The target is a bacterial trigger factor C-terminal domain-containing protein, possibly just one domain of it.

Target sequence: MLQEIVIKANAEESIKPLVEAAIRNQLKTLQHGITRTKERIAEFEKRAGVSSQEFVESLKAGTIEETLETIDWNMELAALKLLEGQYHSLSEARID

Starting nanobody, numbered sequentially along its chain: EVQLVESGGGLVQAGGSLRLSCVASGIIVSKSILAWYRQPPGNERDWVATINPVGTGYADSVKGRFTVSRDNAKNTLYLQMNSLEPEDTATYYCWDFGRRIWGQGTLVTVSS

The predicted pose of the binder on its target:
């Protein structure tokens, strides 16, 4: 769904460059978070010897026991999905 | 409480075979992600093999020679080691991924 947001300010100087800089900074923050989260997920996959996709399917089916470690892994997967979605949405934004 | 106890280690000639056991209590082996690691003398622990409800995985150095398996009725994990080489000399540990628990280890010595 296309979204439009209008920002109005009573300012002597243009706010467009400031908003553009804020978006660039947030994208950089999101990218850092994505990289770090992917690293943590790769560590889980290495230790467990199973892909995250196979892990999630097995956890949902009850064929892998739920423990603190499996909860942490699943939370990292959810975090990655959220971060990537936010990055994608914001990176497509246009300021006119 | 969760406990993992390895056994079956010993002295074996190169080219020989040995089977290690890891008896588990306080966990359900059939629903667990379990692994074998080994620590050669003076070195860090290296991953050997993993078994989980989805399947198995092996380190390249043991592929085709070692087989991980389980007996759910006995709640026991096994490592069958064939065509042993002196480089396989190490203390072998059972590992429970979900609880980050190690067994005490069992020593395997392969002589030439």

All structures and effects here come from computation, not from experiment.

## Mutant 1: S32K

What does S32K, in the nanobody's CDR1, do?

Result: It is predicted to diminish binding. Ser32 only grazes the target's Glu65. Lysine offers a complementary charge, yet the complex can no longer be modelled reliably, perhaps because the long side chain does not fit.

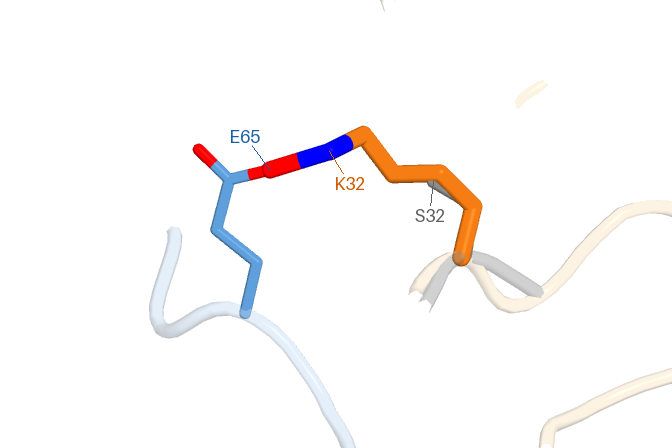
S32K near target Glu65, with the old side chain gray, the new one orange and target residues blue. Each close-up shows one of several predicted models, with close polar atoms joined by dashes; only those that persist from model to model count as bonds in the text.

## Mutant 2: S32P

How does S32P fare at the same site?

Result: Proline is also predicted to diminish binding. The light touch on target Glu65 gives way to an uncertain placement, possibly because proline's ring restricts the loop backbone.

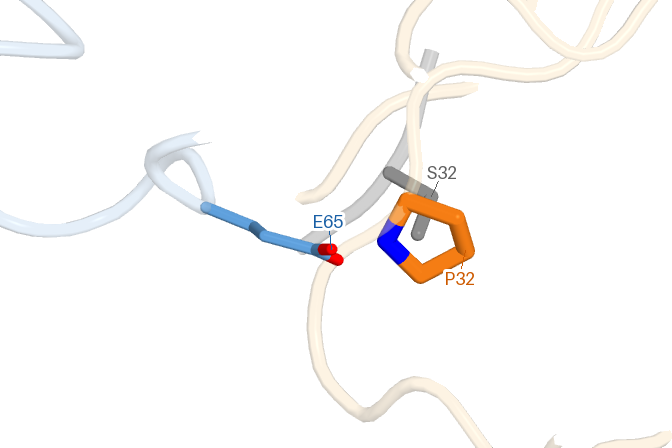
S32P near target Glu65.

## Mutant 3: S32T

What about S32T, which retains the hydroxyl?

Result: The edit is expected to diminish binding. No dependable arrangement replaces serine's marginal contact with target Glu65. Threonine adds just a methyl group, suggesting little room here.

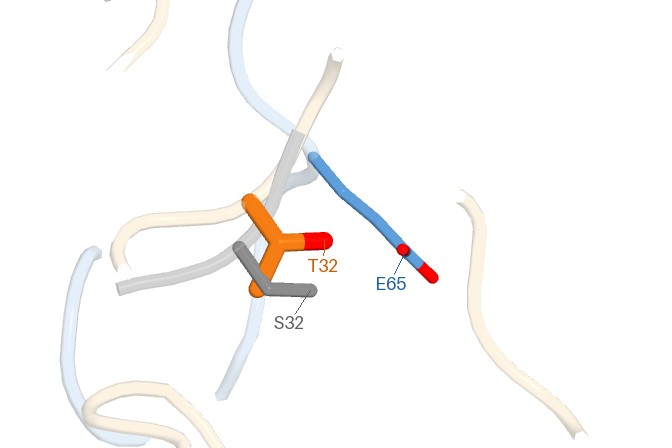
S32T near target Glu65.

## Mutant 4: R100G

What follows from R100G, in CDR3?

Result: It is predicted to boost binding and is carried forward. Arg100 forms a salt bridge with target Glu69 but also lies near the target's positive Arg47. Glycine makes no steady contact, while binder Phe97 gains packing against target Thr70 and binder Gly98 gains a backbone hydrogen bond with Glu69. Relieved repulsion and a better-seated loop may outweigh the lost bridge.

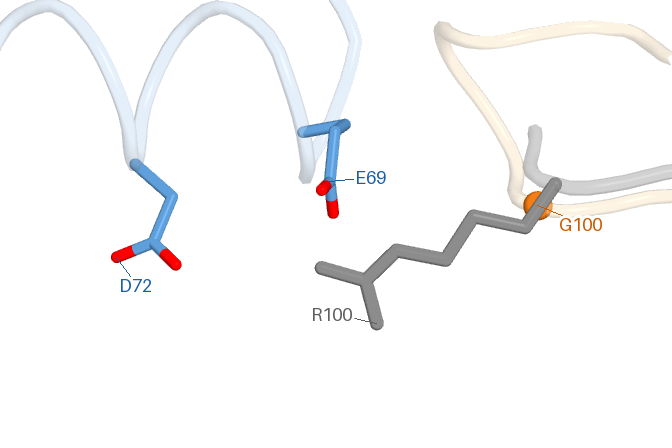
R100G with target Glu69 and Asp72.

## Mutant 5: G98Y

How does G98Y, also in CDR3, compare with the best design so far?

Result: Predicted binding is sharply diminished. Gly98 hydrogen-bonds through its backbone to target Thr67 and Glu69, whereas the tyrosine mutant cannot be placed with confidence. So close an approach probably leaves no space for a ring.

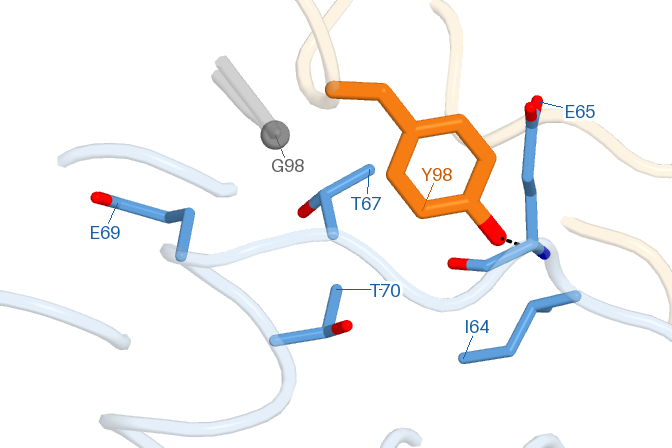
G98Y with target Ile64, Glu65, Thr67, Glu69 and Thr70.

## Mutant 6: G57K

What is the effect of G57K, in CDR2?

Result: The calculation points to boosted binding, and Lys57 joins Gly100 in the best design so far. Glycine has no steady target contact, but lysine reaches the target's loop residue Gly49. This added packing seems to matter more than the accompanying loss of binder Phe97's contact with target Thr70.

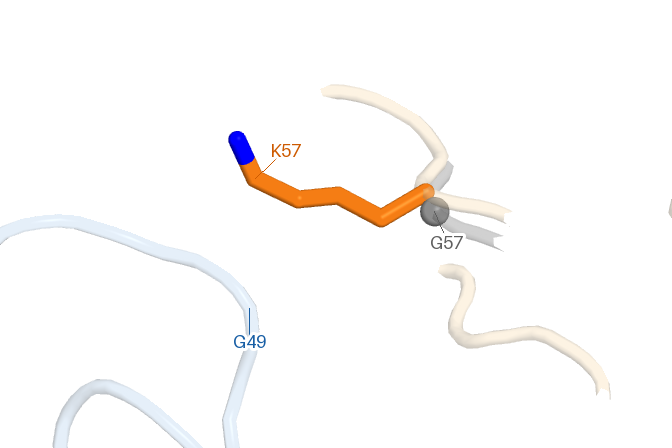
G57K beside target Gly49.

## Mutant 7: V54T

What happens with V54T, in CDR2?

Result: It is predicted to diminish binding greatly. The binder's Val54 rests against target Val50 and Glu54, while threonine merely brushes these and Ser58. The two side chains are similar in shape, so the site appears to prefer a methyl to a hydroxyl.

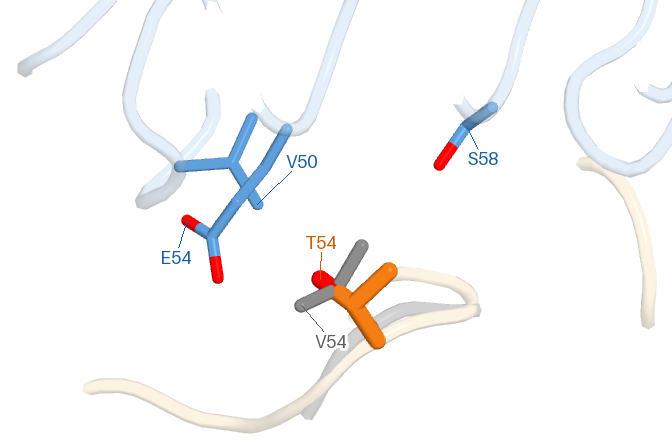
V54T with target Val50, Glu54 and Ser58.

## Mutant 8: K31H

How does K31H, in CDR1, affect the design?

Result: Histidine is predicted to diminish binding. Lys31 lies along target Thr63, Ile64 and Glu65. His31 keeps the backbone hydrogen bond to Glu65 but packs only against Thr63, probably because a short, rigid ring cannot follow the target's loop as lysine does.

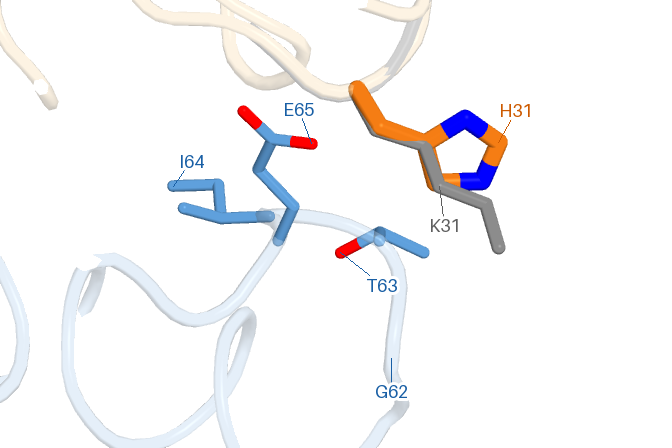
K31H with target Gly62, Thr63, Ile64 and Glu65.

## Mutant 9: I33S/G98D

What does I33S/G98D do across CDR1 and CDR3?

Result: Together the edits are expected to diminish binding severely. Ile33 nestles against target Ala48 and Ile64, and Gly98 hydrogen-bonds to target Thr67, but the mutant has no reliable placement. Serine removes hydrophobic bulk, and aspartate brings negative charge to an acidic region. Either or both could be responsible.

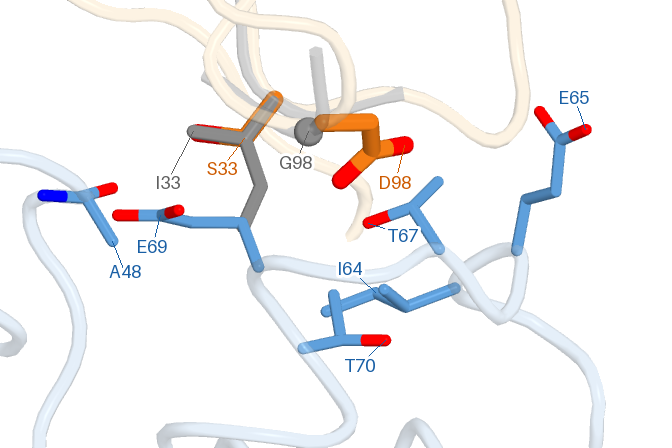
I33S/G98D laid onto the earlier design's pose, with target Ala48, Ile64, Glu65, Thr67, Glu69 and Thr70.

## Mutant 10: S30Q

What comes of S30Q, in CDR1?

Result: Predicted binding is essentially unchanged, and the edit is not kept. Serine and glutamine both just skim target Thr63, so the extra length appears to add nothing.

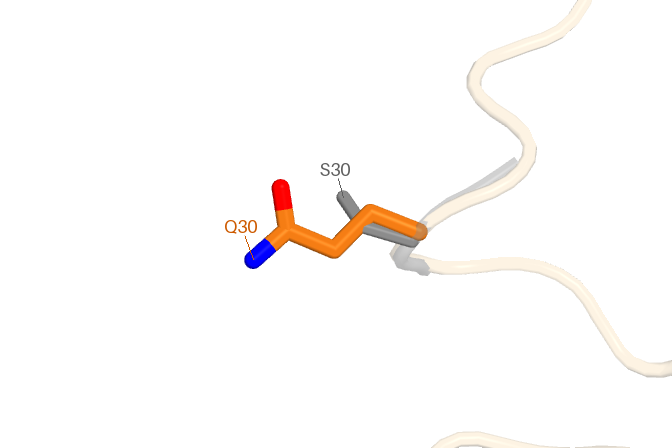
S30Q, with no target residue close enough to draw.

## Mutant 11: F97I

How does F97I, in CDR3, fare?

Result: It is predicted to diminish binding drastically. Phe97 sits among target Phe44, Arg47, Ala48, Glu69 and Trp73; with isoleucine, the modelled complex becomes uncertain. Hydrophobicity alone seems insufficient where a broad, flat ring can meet aromatic neighbours.

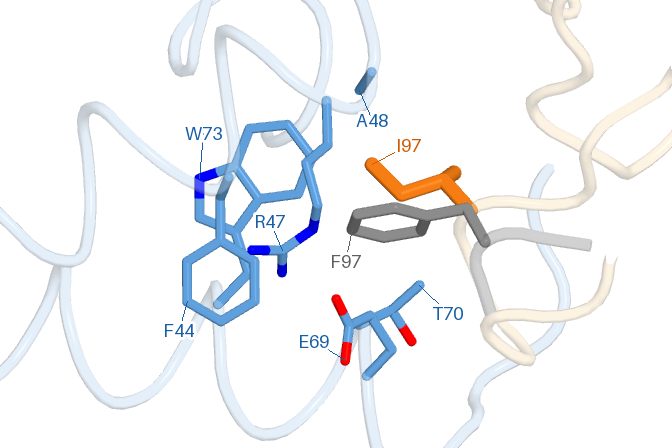
F97I with target Phe44, Arg47, Ala48, Glu69, Thr70 and Trp73.

## Mutant 12: G98A

What does adding one methyl group through G98A do?

Result: Computed binding is strongly diminished. Glycine's backbone bond to target Thr67 gives way to a complex that cannot be placed reliably. Like the tyrosine mutant, this suggests that the position needs glycine's minimal size or its backbone freedom.

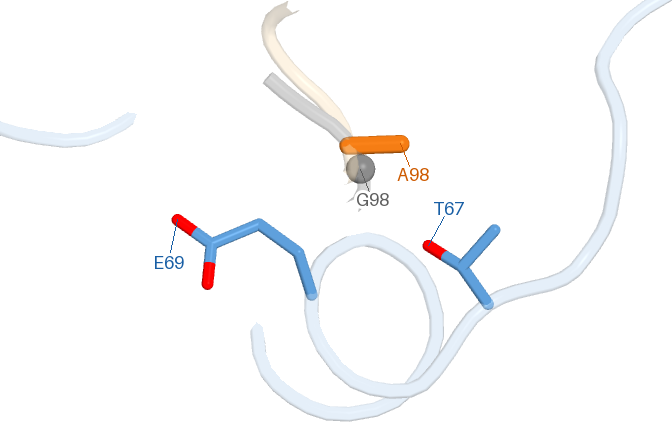
G98A with target Thr67 and Glu69.

## Mutant 13: S30A

And S30A, in CDR1?

Result: Binding is predicted to stay about the same, so serine remains. Alanine has the same faint contact with target Thr63, implying that the hydroxyl contributes little.

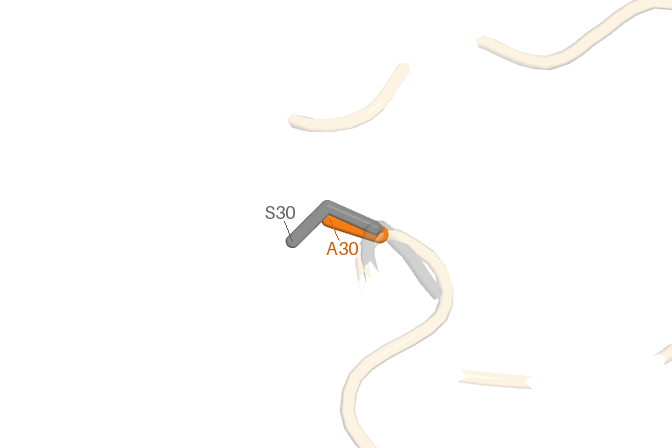
S30A, with no target residue near enough to show.

## Mutant 14: S32D

What is the effect of S32D?

Result: Aspartate is predicted to diminish binding greatly. Serine's glancing contact with target Glu65 yields to an unreliable model. Repulsion from that glutamate may compound the difficulty of fitting a larger side chain.

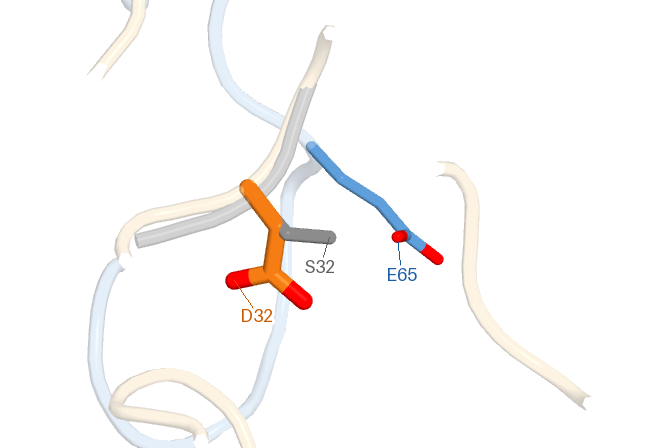
S32D near target Glu65.

## Mutant 15: R99K

What about R99K, which preserves a positive charge in CDR3?

Result: It is expected to diminish binding steeply. Arg99 forms a salt bridge with target Glu65, whereas lysine only grazes target Thr67. Binder Lys31 also loses its packing against Glu65. Arginine's reach and forked tip probably matter as well as its charge.

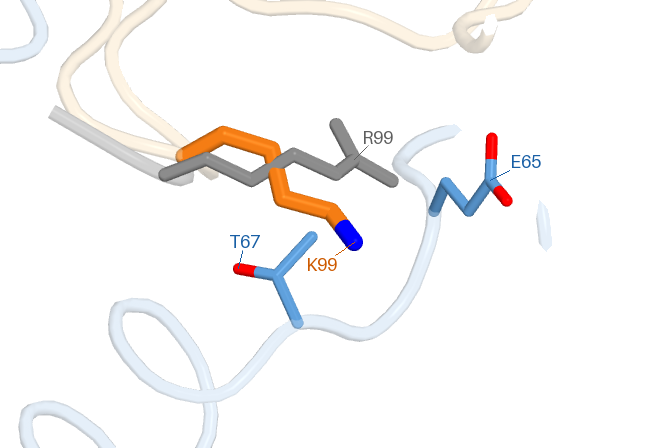
R99K with target Glu65 and Thr67.

## Mutant 16: N52Y

How does N52Y, in CDR2, compare?

Result: The prediction is diminished binding. Asn52 hydrogen-bonds to the backbone of target Ala48; tyrosine instead leans on target Val50 and Glu54. The binder's Ile33, Tyr37 and Trp47 gain contacts with target Phe55, Arg47 and Gly49, respectively. However, Ile33 loses Ala48, binder Val54 loses Val50, and binder Lys57 loses Gly49. The ring seems to shift the interface into a poorer fit.

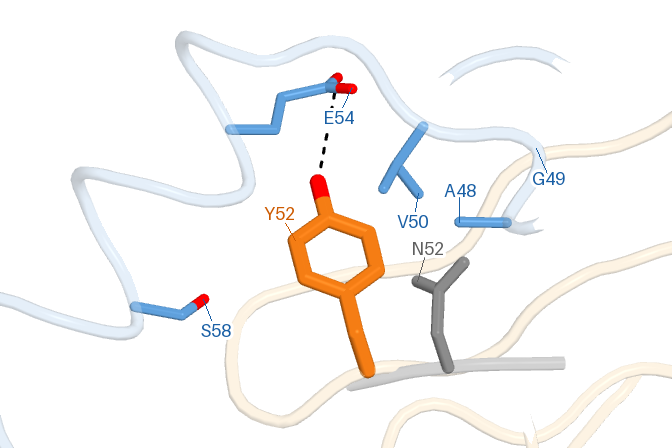
N52Y with target Ala48, Gly49, Val50, Glu54 and Ser58.

## Mutant 17: S30Q/S32A

What happens with S30Q/S32A, both in CDR1?

Result: The pair is predicted to boost binding and is kept. Gln30 and Ala32 only brush target Thr63 and Glu65, respectively, as the serines do, and binder Asp96 comes near the like-charged Glu65. These contacts do not explain the gain. Since S30Q alone is neutral, S32A is the likely source, consistent with a site that prefers a small side chain.

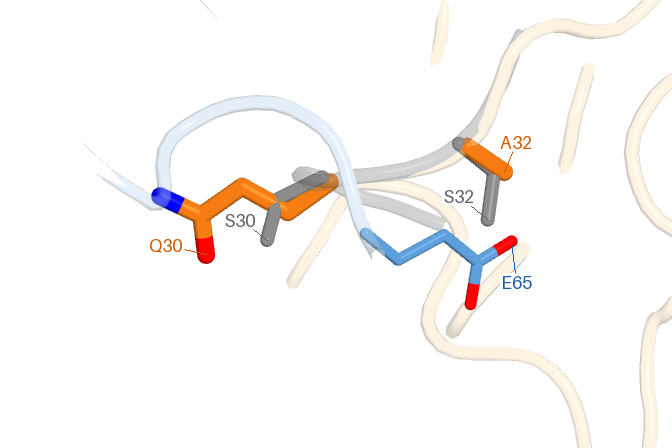
S30Q/S32A with target Glu65.

## What the predictions favor

The best design overall carries S30Q/S32A/G57K/R100G. It is predicted to bind far better than the starting nanobody, and its interface is modelled with moderate confidence.

Final sequence: EVQLVESGGGLVQAGGSLRLSCVASGIIVQKAILAWYRQPPGNERDWVATINPVGTKYADSVKGRFTVSRDNAKNTLYLQMNSLEPEDTATYYCWDFGRGIWGQGTLVTVSS

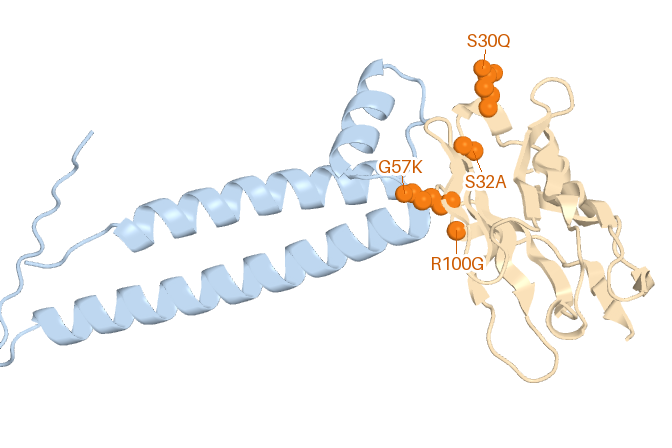
The final complex, with the target pale blue, the binder pale orange and side chains that differ from the start as orange spheres.

In CDR3, the predictions favor aromatic Phe97 against the target's helical patch around Phe44 and Trp73, Gly98 for a close backbone approach to target Thr67, and Arg99 to pair with target Glu65. Glycine is preferred to arginine at binder position 100, where arginine lies near target Arg47.

In CDR1, they favor a long Lys31 along the target's Gly62–Glu65 loop and a small residue at 32, preferably alanine. Hydrophobic Ile33 covers target Ala48 and Ile64, though it is not tested alone, and position 30 is tolerant. In CDR2, they favor Asn52 for its hydrogen bond to the target backbone, nonpolar Val54 against target Val50, and Lys57 reaching target Gly49.

The edits to avoid are those that put a side chain at binder position 98, anything larger than serine at 32, or a ring at 31 or 52. Even the conservative-looking V54T, F97I and R99K carry a large predicted cost.